The target is a zinc-binding protein.

Target sequence: MPRKKVGLISCSGEELPEGTVTRRAVRKVLETLRPDDTVTLCLPLFLAGGEGERAFARYYPTIAVDGCDKRCAALATEKYSAKPAASIVVTEIAKESGCGTIGTARRLDESGMRLADAVAEKIVEETDRLLKKKPKGMIGGPGQEKC

Starting binder sequence: SERELDKAFEKILDLIEEAGKKGDLKAALKYIERYANRMIRRFRSFRRRLEEILEKLAIKMYNYFDDEEEDEAEKVFSKLFKKIKQ

This is the structural model for those sequences.
């Protein structure tokens, strides 16, 4: 049987460092954290309108990873393919983790690199949920787990 | 043509999605079996593309099943993959 996979689509923005955070986080998940469980697409081919490529989110449950609250990756995925199974917004995670600075769109600082790691862990959490896997180290019912 | 094959793939996806919204997973498997068999017969010369499409259909169906129902889907897709090899 084919292996289940989760699709990852990141922000392509180069004006905000949060966009760079999405791409670094998604790259880490694809290469290191869940290489057998995740897949991404060729965005230029998707935009060029290939019917098979535009069906991406119809057959892969897809996480849209956006840098800011405009959520362009989520909206574009829904408009041209299918509603994402999950939507992650870096600015929301940055607020939750108390991240102070990020750096620039072209070069993240140390705090921005840690934010990218936190975003990658959130992607892994959503990936495991969508594949119906038990998270590592999570045992028991509600209220036993903390962040 | 591959274009016609891709359109057949989209039609099957439409049927699966409609059945899945209603929670009628047996209907979704019936649609897959019926229409995927037609697709295999009509487009036999595109064997590699047919295998890719069946993999994507299987992944799509896993989105709708819990662990208990995955065995039924496995039986259907095993038959279809075997038919491509014929």
């Amino acid at each position: 049987m084919p292996r289940k996979k989760v699709g990852l689509i990141s922000c392509s923005g180069e004006e905000l460092p949060e966009g760079t955070v999405t791409r670094r986080a998604v790259r880490k998940v694809l290469e290191t954290l869940r290489p057998d469980d995740t897949v991404t697409l060729c965005l230029p081919l998707f935009l060029a309108g290939g019917e098979g490529e535009r069906a991406f989110a119809r057959y892969y449950p897809t996480i849209a990873v956006d840098g800011c609250d405009k959520r362009c990756a989520a909206l574009a995925t829904e408009k041209y393919s299918a509603k994402p199974a999950a939507s992650i917004v870096v600015t929301e995670i940055a607020k939750e983790s108390g991240c102070g600075t990020i750096g620039t769109a072209r070069r993240l600082d140390e705090s921005g690199m840690r934010l990218a790691d936190a975003v990658a862990e959130k992607i892994v959490e959503e990936t495991d949920r969508l594949l119906k896997k038990k998270p590592k180290g999570m045992i028991g019912g509600p209220g036993q787990e903390k962040c | 043509s591959e274009r016609e094959l891709d359109k057949a793939f989209e039609k099957i996806l439409d049927l699966i999605e409609e059945a899945g919204k209603k929670g009628d997973l047996k209907a979704a498997l019936k649609y897959i079996e019926r229409y995927a068999n037609r697709m295999i017969r009509r487009f036999r010369s595109f064997r590699r593309r047919l295998e890719e499409i069946l993999e994507k259909l299987a992944i799509k169906m896993y989105n709708y099943f819990d662990d208990e129902e995955e065995d039924e889907a496995e039986k259907v897709f095993s038959k279809l993959f075997k038919k491509i090899k014929q």

All structures and binding outcomes here are computed predictions, with no experiment behind them.

## Candidate 1: L13E/I59S

L13E/I59S makes two hydrophobic binder residues polar, in helices 1 and 3. The starting design has no reliable placement on the target, so their contacts are unknown. Swapped into that design, the pair is predicted to impair binding. The candidate cannot be placed either, and the start remains the running best.

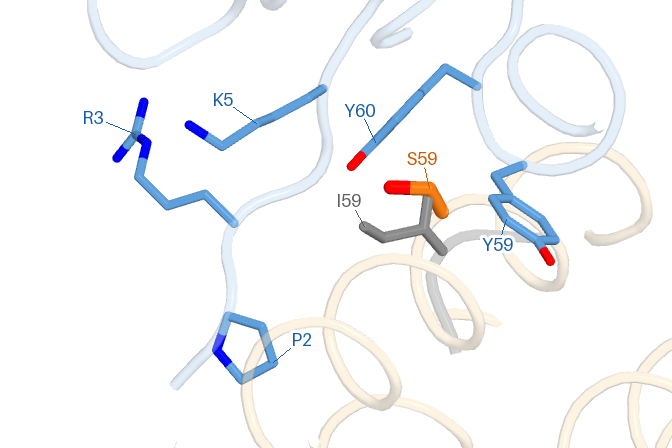
Binder mutation I59S, with the old side chain gray, the new one orange, and target P2, R3, K5, Y59 and Y60 blue. Throughout, dashed lines are the polar contacts of just the one model drawn; the text counts only contacts that most of the models share.

## Candidate 2: D14Y/N63I

D14Y/N63I puts larger, more hydrophobic side chains at two polar binder positions with no known partners. By prediction, it probably impairs binding. The binder's placement stays uncertain, so no contact explains the loss.

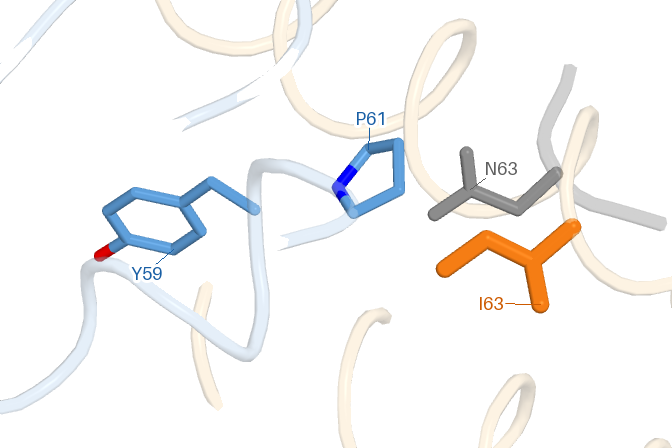
Binder mutation N63I with target Y59 and P61.

## Candidate 3: K56H

K56H replaces a helix 3 lysine, whose contacts are also unknown, with a shorter, mostly neutral ring. With K56H, the binder is expected to rank below the running best. No dependable interface emerges to show why.

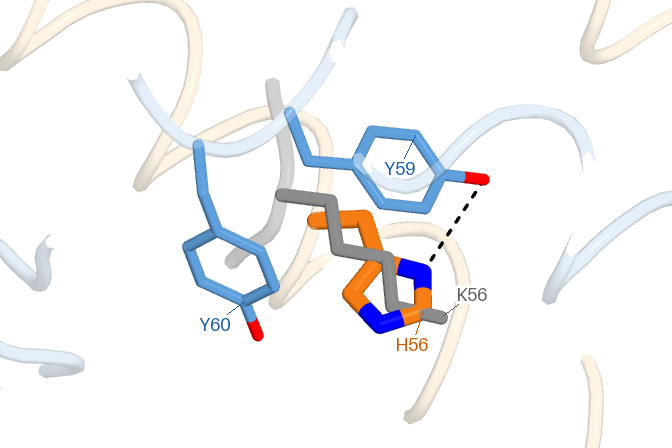
Binder mutation K56H with target Y59 and Y60.

## Candidate 4: L13K

L13K puts a positive charge in place of the binder's leucine. Swapped into the running best, it weakens predicted binding. Contacts remain unresolved, though the loss of hydrophobic surface may matter.

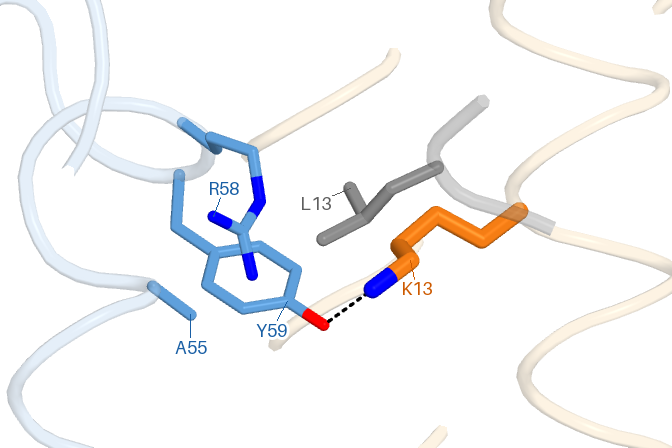
Binder mutation L13K with target A55, R58 and Y59.

## Candidate 5: E17M/E74M

E17M/E74M exchanges glutamates in binder helices 1 and 4, neither with an assigned partner, for methionines. The pair probably impairs binding in the model. Without a trustworthy complex, the cost cannot be traced to either mutation.

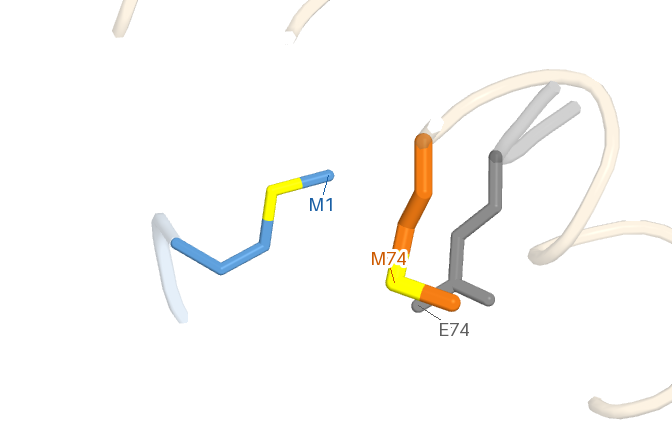
Binder mutation E74M with target M1.

## Candidate 6: L13P

L13P replaces the binder's leucine with proline within helix 1. With L13P, the binder is predicted to rank below the running best. Its placement is again unresolved. Proline lacks the backbone NH needed for helical hydrogen bonding and may distort the helix.

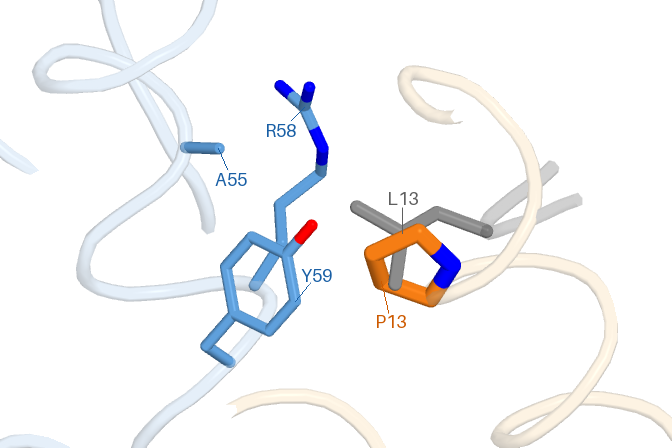
Binder mutation L13P with target A55, R58 and Y59.

## Candidate 7: D14W/F77Y

D14W/F77Y trades a binder aspartate for tryptophan and adds a hydroxyl to a helix 4 ring, both at positions without known contacts. Swapped in together, they reduce predicted binding. The modelled complex is too uncertain to suggest a cause.

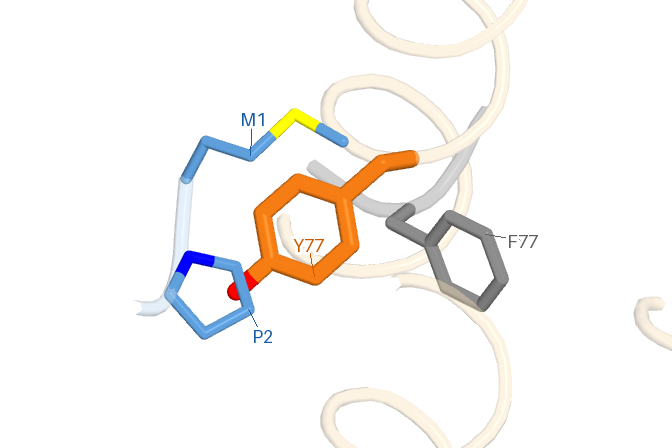
Binder mutation F77Y with target M1 and P2.

## Candidate 8: L13W

L13W keeps binder position 13 hydrophobic but enlarges it. The prediction is that it probably impairs binding, so the starting design is still the running best. No reliable contacts appear, but with charged residues, proline and tryptophan all faring worse, leucine's shape may count as well as its hydrophobicity.

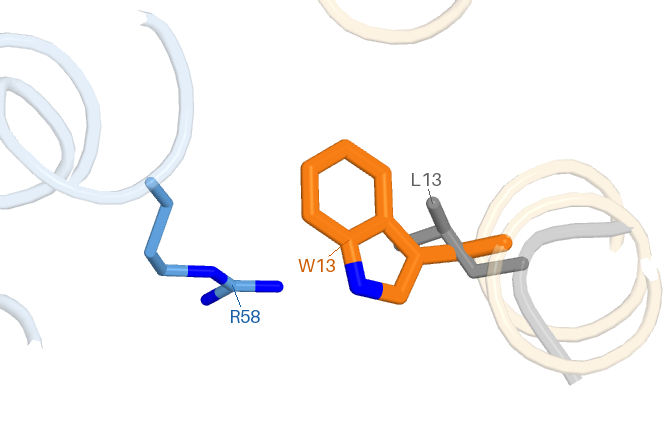
Binder mutation L13W with target R58, the old binder superimposed on the new pose.

## Candidate 9: I59Q

I59Q replaces a branched hydrophobic residue in binder helix 3, its contacts unknown, with a longer amide. With I59Q, the binder is predicted to rank far above the running best, and the mutation is carried forward.

The binder now has a well-defined position. Its Q59 hydrogen-bonds to the backbone of target R3 and K5 and rests against target Y59 and Y60. Glutamine likely anchors the complex by linking the target's N-terminal loop with these tyrosines. Isoleucine's side chain cannot form such bonds, and serine, tried only alongside L13E, may be too short.

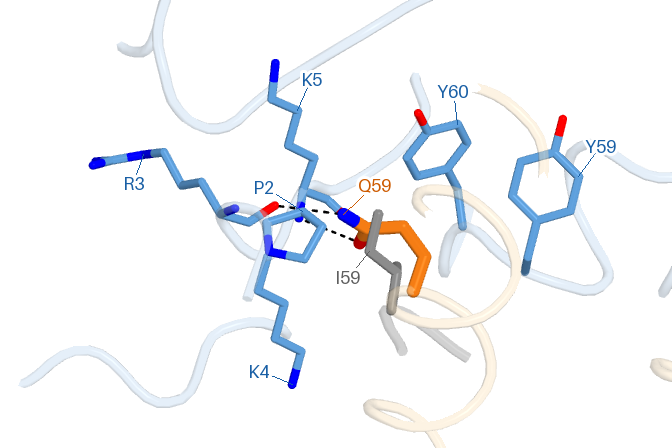
Binder mutation I59Q with target P2, R3, K4, K5, Y59 and Y60.

## Candidate 10: K60Y/Y62F

K60Y/Y62F alters two helix 3 residues. Binder K60 hydrogen-bonds to the backbone of target R58 and lies along R58 and Y59. Binder Y62 bonds to the backbone of target P2 and touches M1 and K4. Swapped into the running best, the pair severely impairs predicted binding. The binder loses its defined placement, plausibly because both backbone bonds are disrupted, though the two effects cannot be separated.

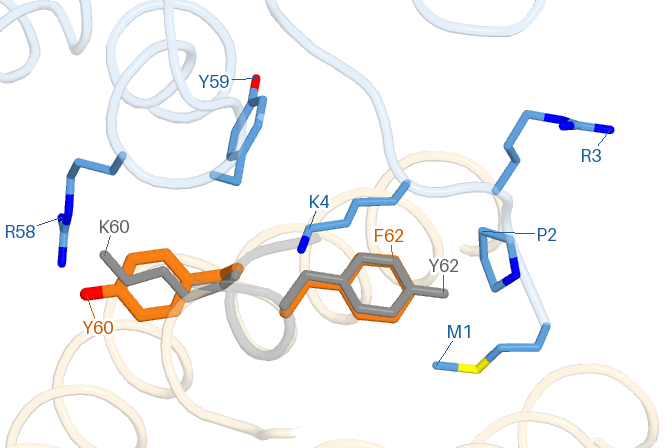
Binder mutations K60Y/Y62F with target M1, P2, R3, K4, R58 and Y59.

## Candidate 11: S78E

S78E adds a negative charge in binder helix 4, where serine has no lasting contact with the target. It probably makes no difference to modelled binding and is not kept. E78 also stays clear of the target, which likely explains the tolerance. Binder K7 gains a contact with target E51, without evident benefit.

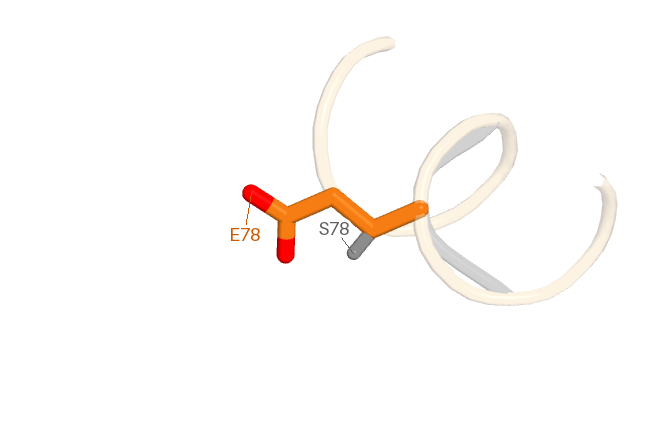
Binder mutation S78E, the old binder superimposed on the new pose, with no target residue near enough to draw.

## Candidate 12: L13M/E17A

L13M/E17A changes two partners of target R58: binder L13 presses against it and binder E17 forms a salt bridge with it. With both mutations, the binder is expected to rank far below the running best. It can no longer be placed reliably. Alanine cannot pair with arginine, and flexible methionine may support it less well than leucine, so either could contribute.

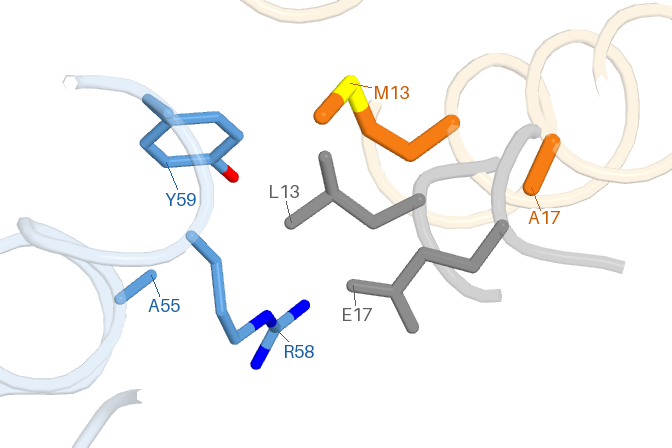
Binder mutations L13M/E17A with target A55, R58 and Y59.

## Candidate 13: F77R

F77R substitutes arginine for a binder ring that sits against target M1. Swapped into the running best, it sharply weakens predicted binding. The placement becomes uncertain, probably because a charged group is a poor partner for methionine and may also unsettle the binder's own helix packing.

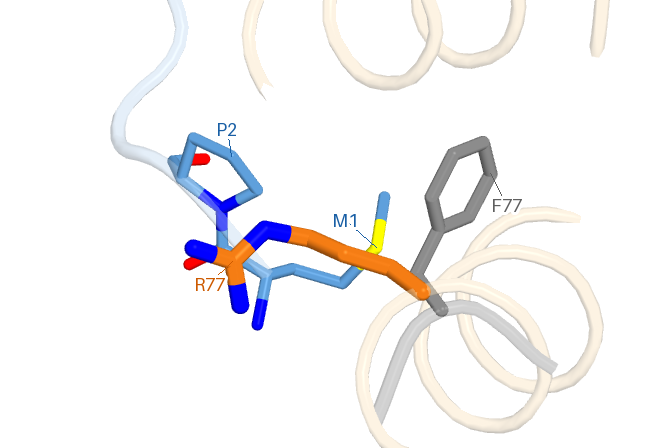
Binder mutation F77R with target M1 and P2, the candidate superimposed on the earlier design's pose.

## Candidate 14: E10L/G20A

E10L/G20A changes helix 1, where binder E10 lies near the similarly charged target E51 and binder G20 has no persistent target contact. By prediction, the pair probably improves binding, and both mutations join the running best.

Binder L10 meets target E51 and G52, binder N63 gains a contact with target P61, and A20 stays off the interface. Leucine likely replaces repulsion with packing, while alanine may steady the helix. Neither is tested alone.

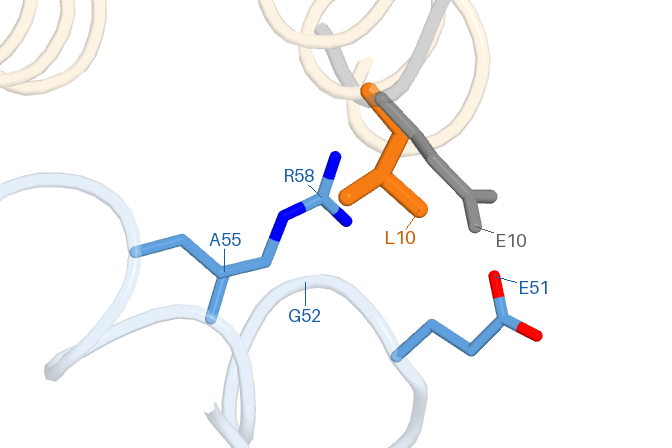
Binder mutation E10L with target E51, G52, A55 and R58.

## Candidate 15: K56H/A58I

K56H/A58I changes helix 3, where binder K56 touches target Y59 and binder A58 touches target P2. With the pair, the binder is predicted to rank above the running best, and both are carried forward.

H56 hydrogen-bonds to target Y59 and contacts both Y59 and Y60, while I58 reaches target M1 as well as P2. Elsewhere, binder D6 gains contact with target G52, and binder Q59 loses contact with target K4. Fuller coverage of the tyrosines and the N-terminus may explain the gain. K56H alone fares worse in the starting design, so histidine may help only once the interface is established, or I58 may outweigh its cost.

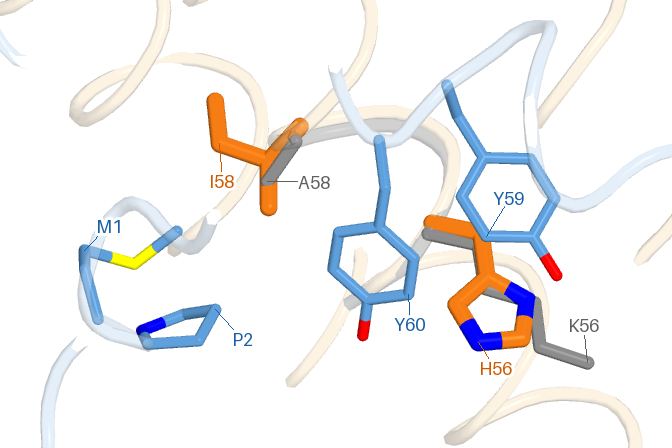
Binder mutations K56H/A58I with target M1, P2, Y59 and Y60.

## Candidate 16: D6E/I58A

D6E/I58A lengthens binder D6, which touches target G52 near the acidic E53, and trims binder I58, which covers target M1 and P2. Swapped into the running best, the pair lowers predicted binding. E6 only grazes G52, and A58 keeps P2 but loses M1. This fits a benefit from bulk at position 58, although D6E may share the cost.

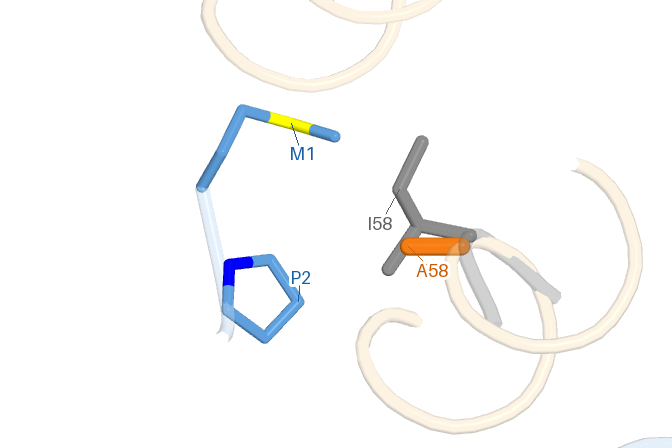
Binder mutation I58A with target M1 and P2.

## Candidate 17: R34I/L54F

R34I/L54F changes residues in binder helices 2 and 3 that make no sustained target contact. It probably impairs modelled binding and is not kept. Neither new residue engages the target, and binder D6 is no longer close to the like charge of target E53. These contacts do not explain the decline, which may arise within the binder's fold.

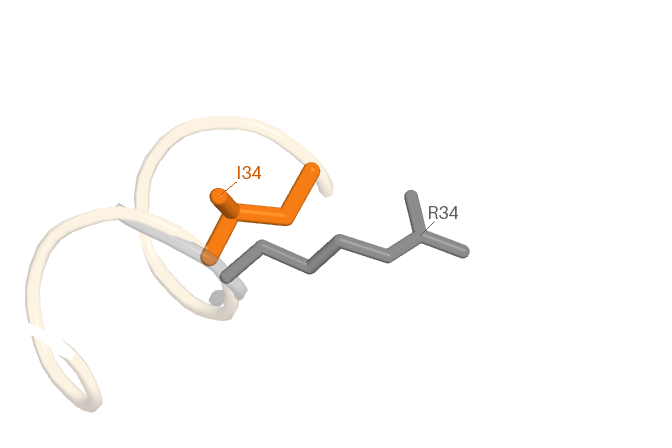
Binder mutation R34I, the old binder superimposed on the new pose, with no target residue near enough to draw.

## The overall best design

Candidate 15 is the overall best, carrying E10L/G20A/K56H/A58I/I59Q. It is predicted to bind far better than the start, with a confidently modelled interface.

Final binder sequence: SERELDKAFLKILDLIEEAAKKGDLKAALKYIERYANRMIRRFRSFRRRLEEILEHLIQKMYNYFDDEEEDEAEKVFSKLFKKIKQ

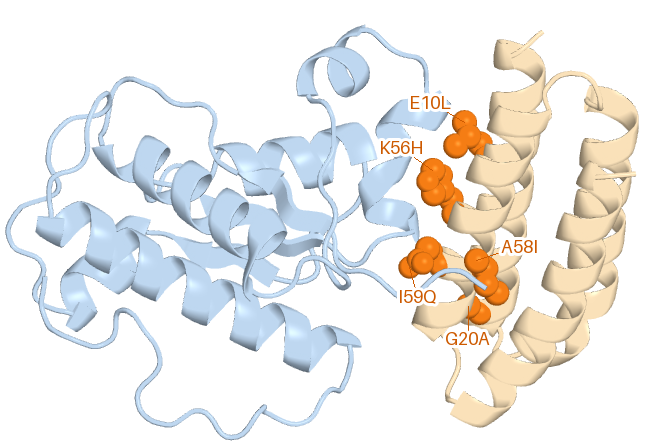
The whole final complex, with the target pale blue, the binder pale orange and side chains that differ from the start as orange spheres.

## What this target wants

The predictions favor a helix 3 whose side chains hydrogen-bond to the target's backbone. Glutamine at binder position 59 has the clearest support, as the only mutation to bring a large gain on its own. Binder K60, Y62 and N63 add bonds to the backbone of target R58, P2 and Y59 respectively, while binder H56 lies against the target's Y59 and Y60.

On helix 1, they favor surrounding target R58 with leucine at binder position 13 and acidic residues at 14 and 17, with a nonpolar residue at 10 facing target E51. Binder F9 adds an aromatic contact with target Y59. Around target M1, they favor hydrophobic bulk from binder I58, F77 and F81.

The predictions argue against replacing binder L13, putting a positive charge at 77, or giving up the backbone hydrogen bonds and salt bridges, although much of that evidence comes from paired mutations. Positions away from the interface also need care, since changes there can still lower predicted binding.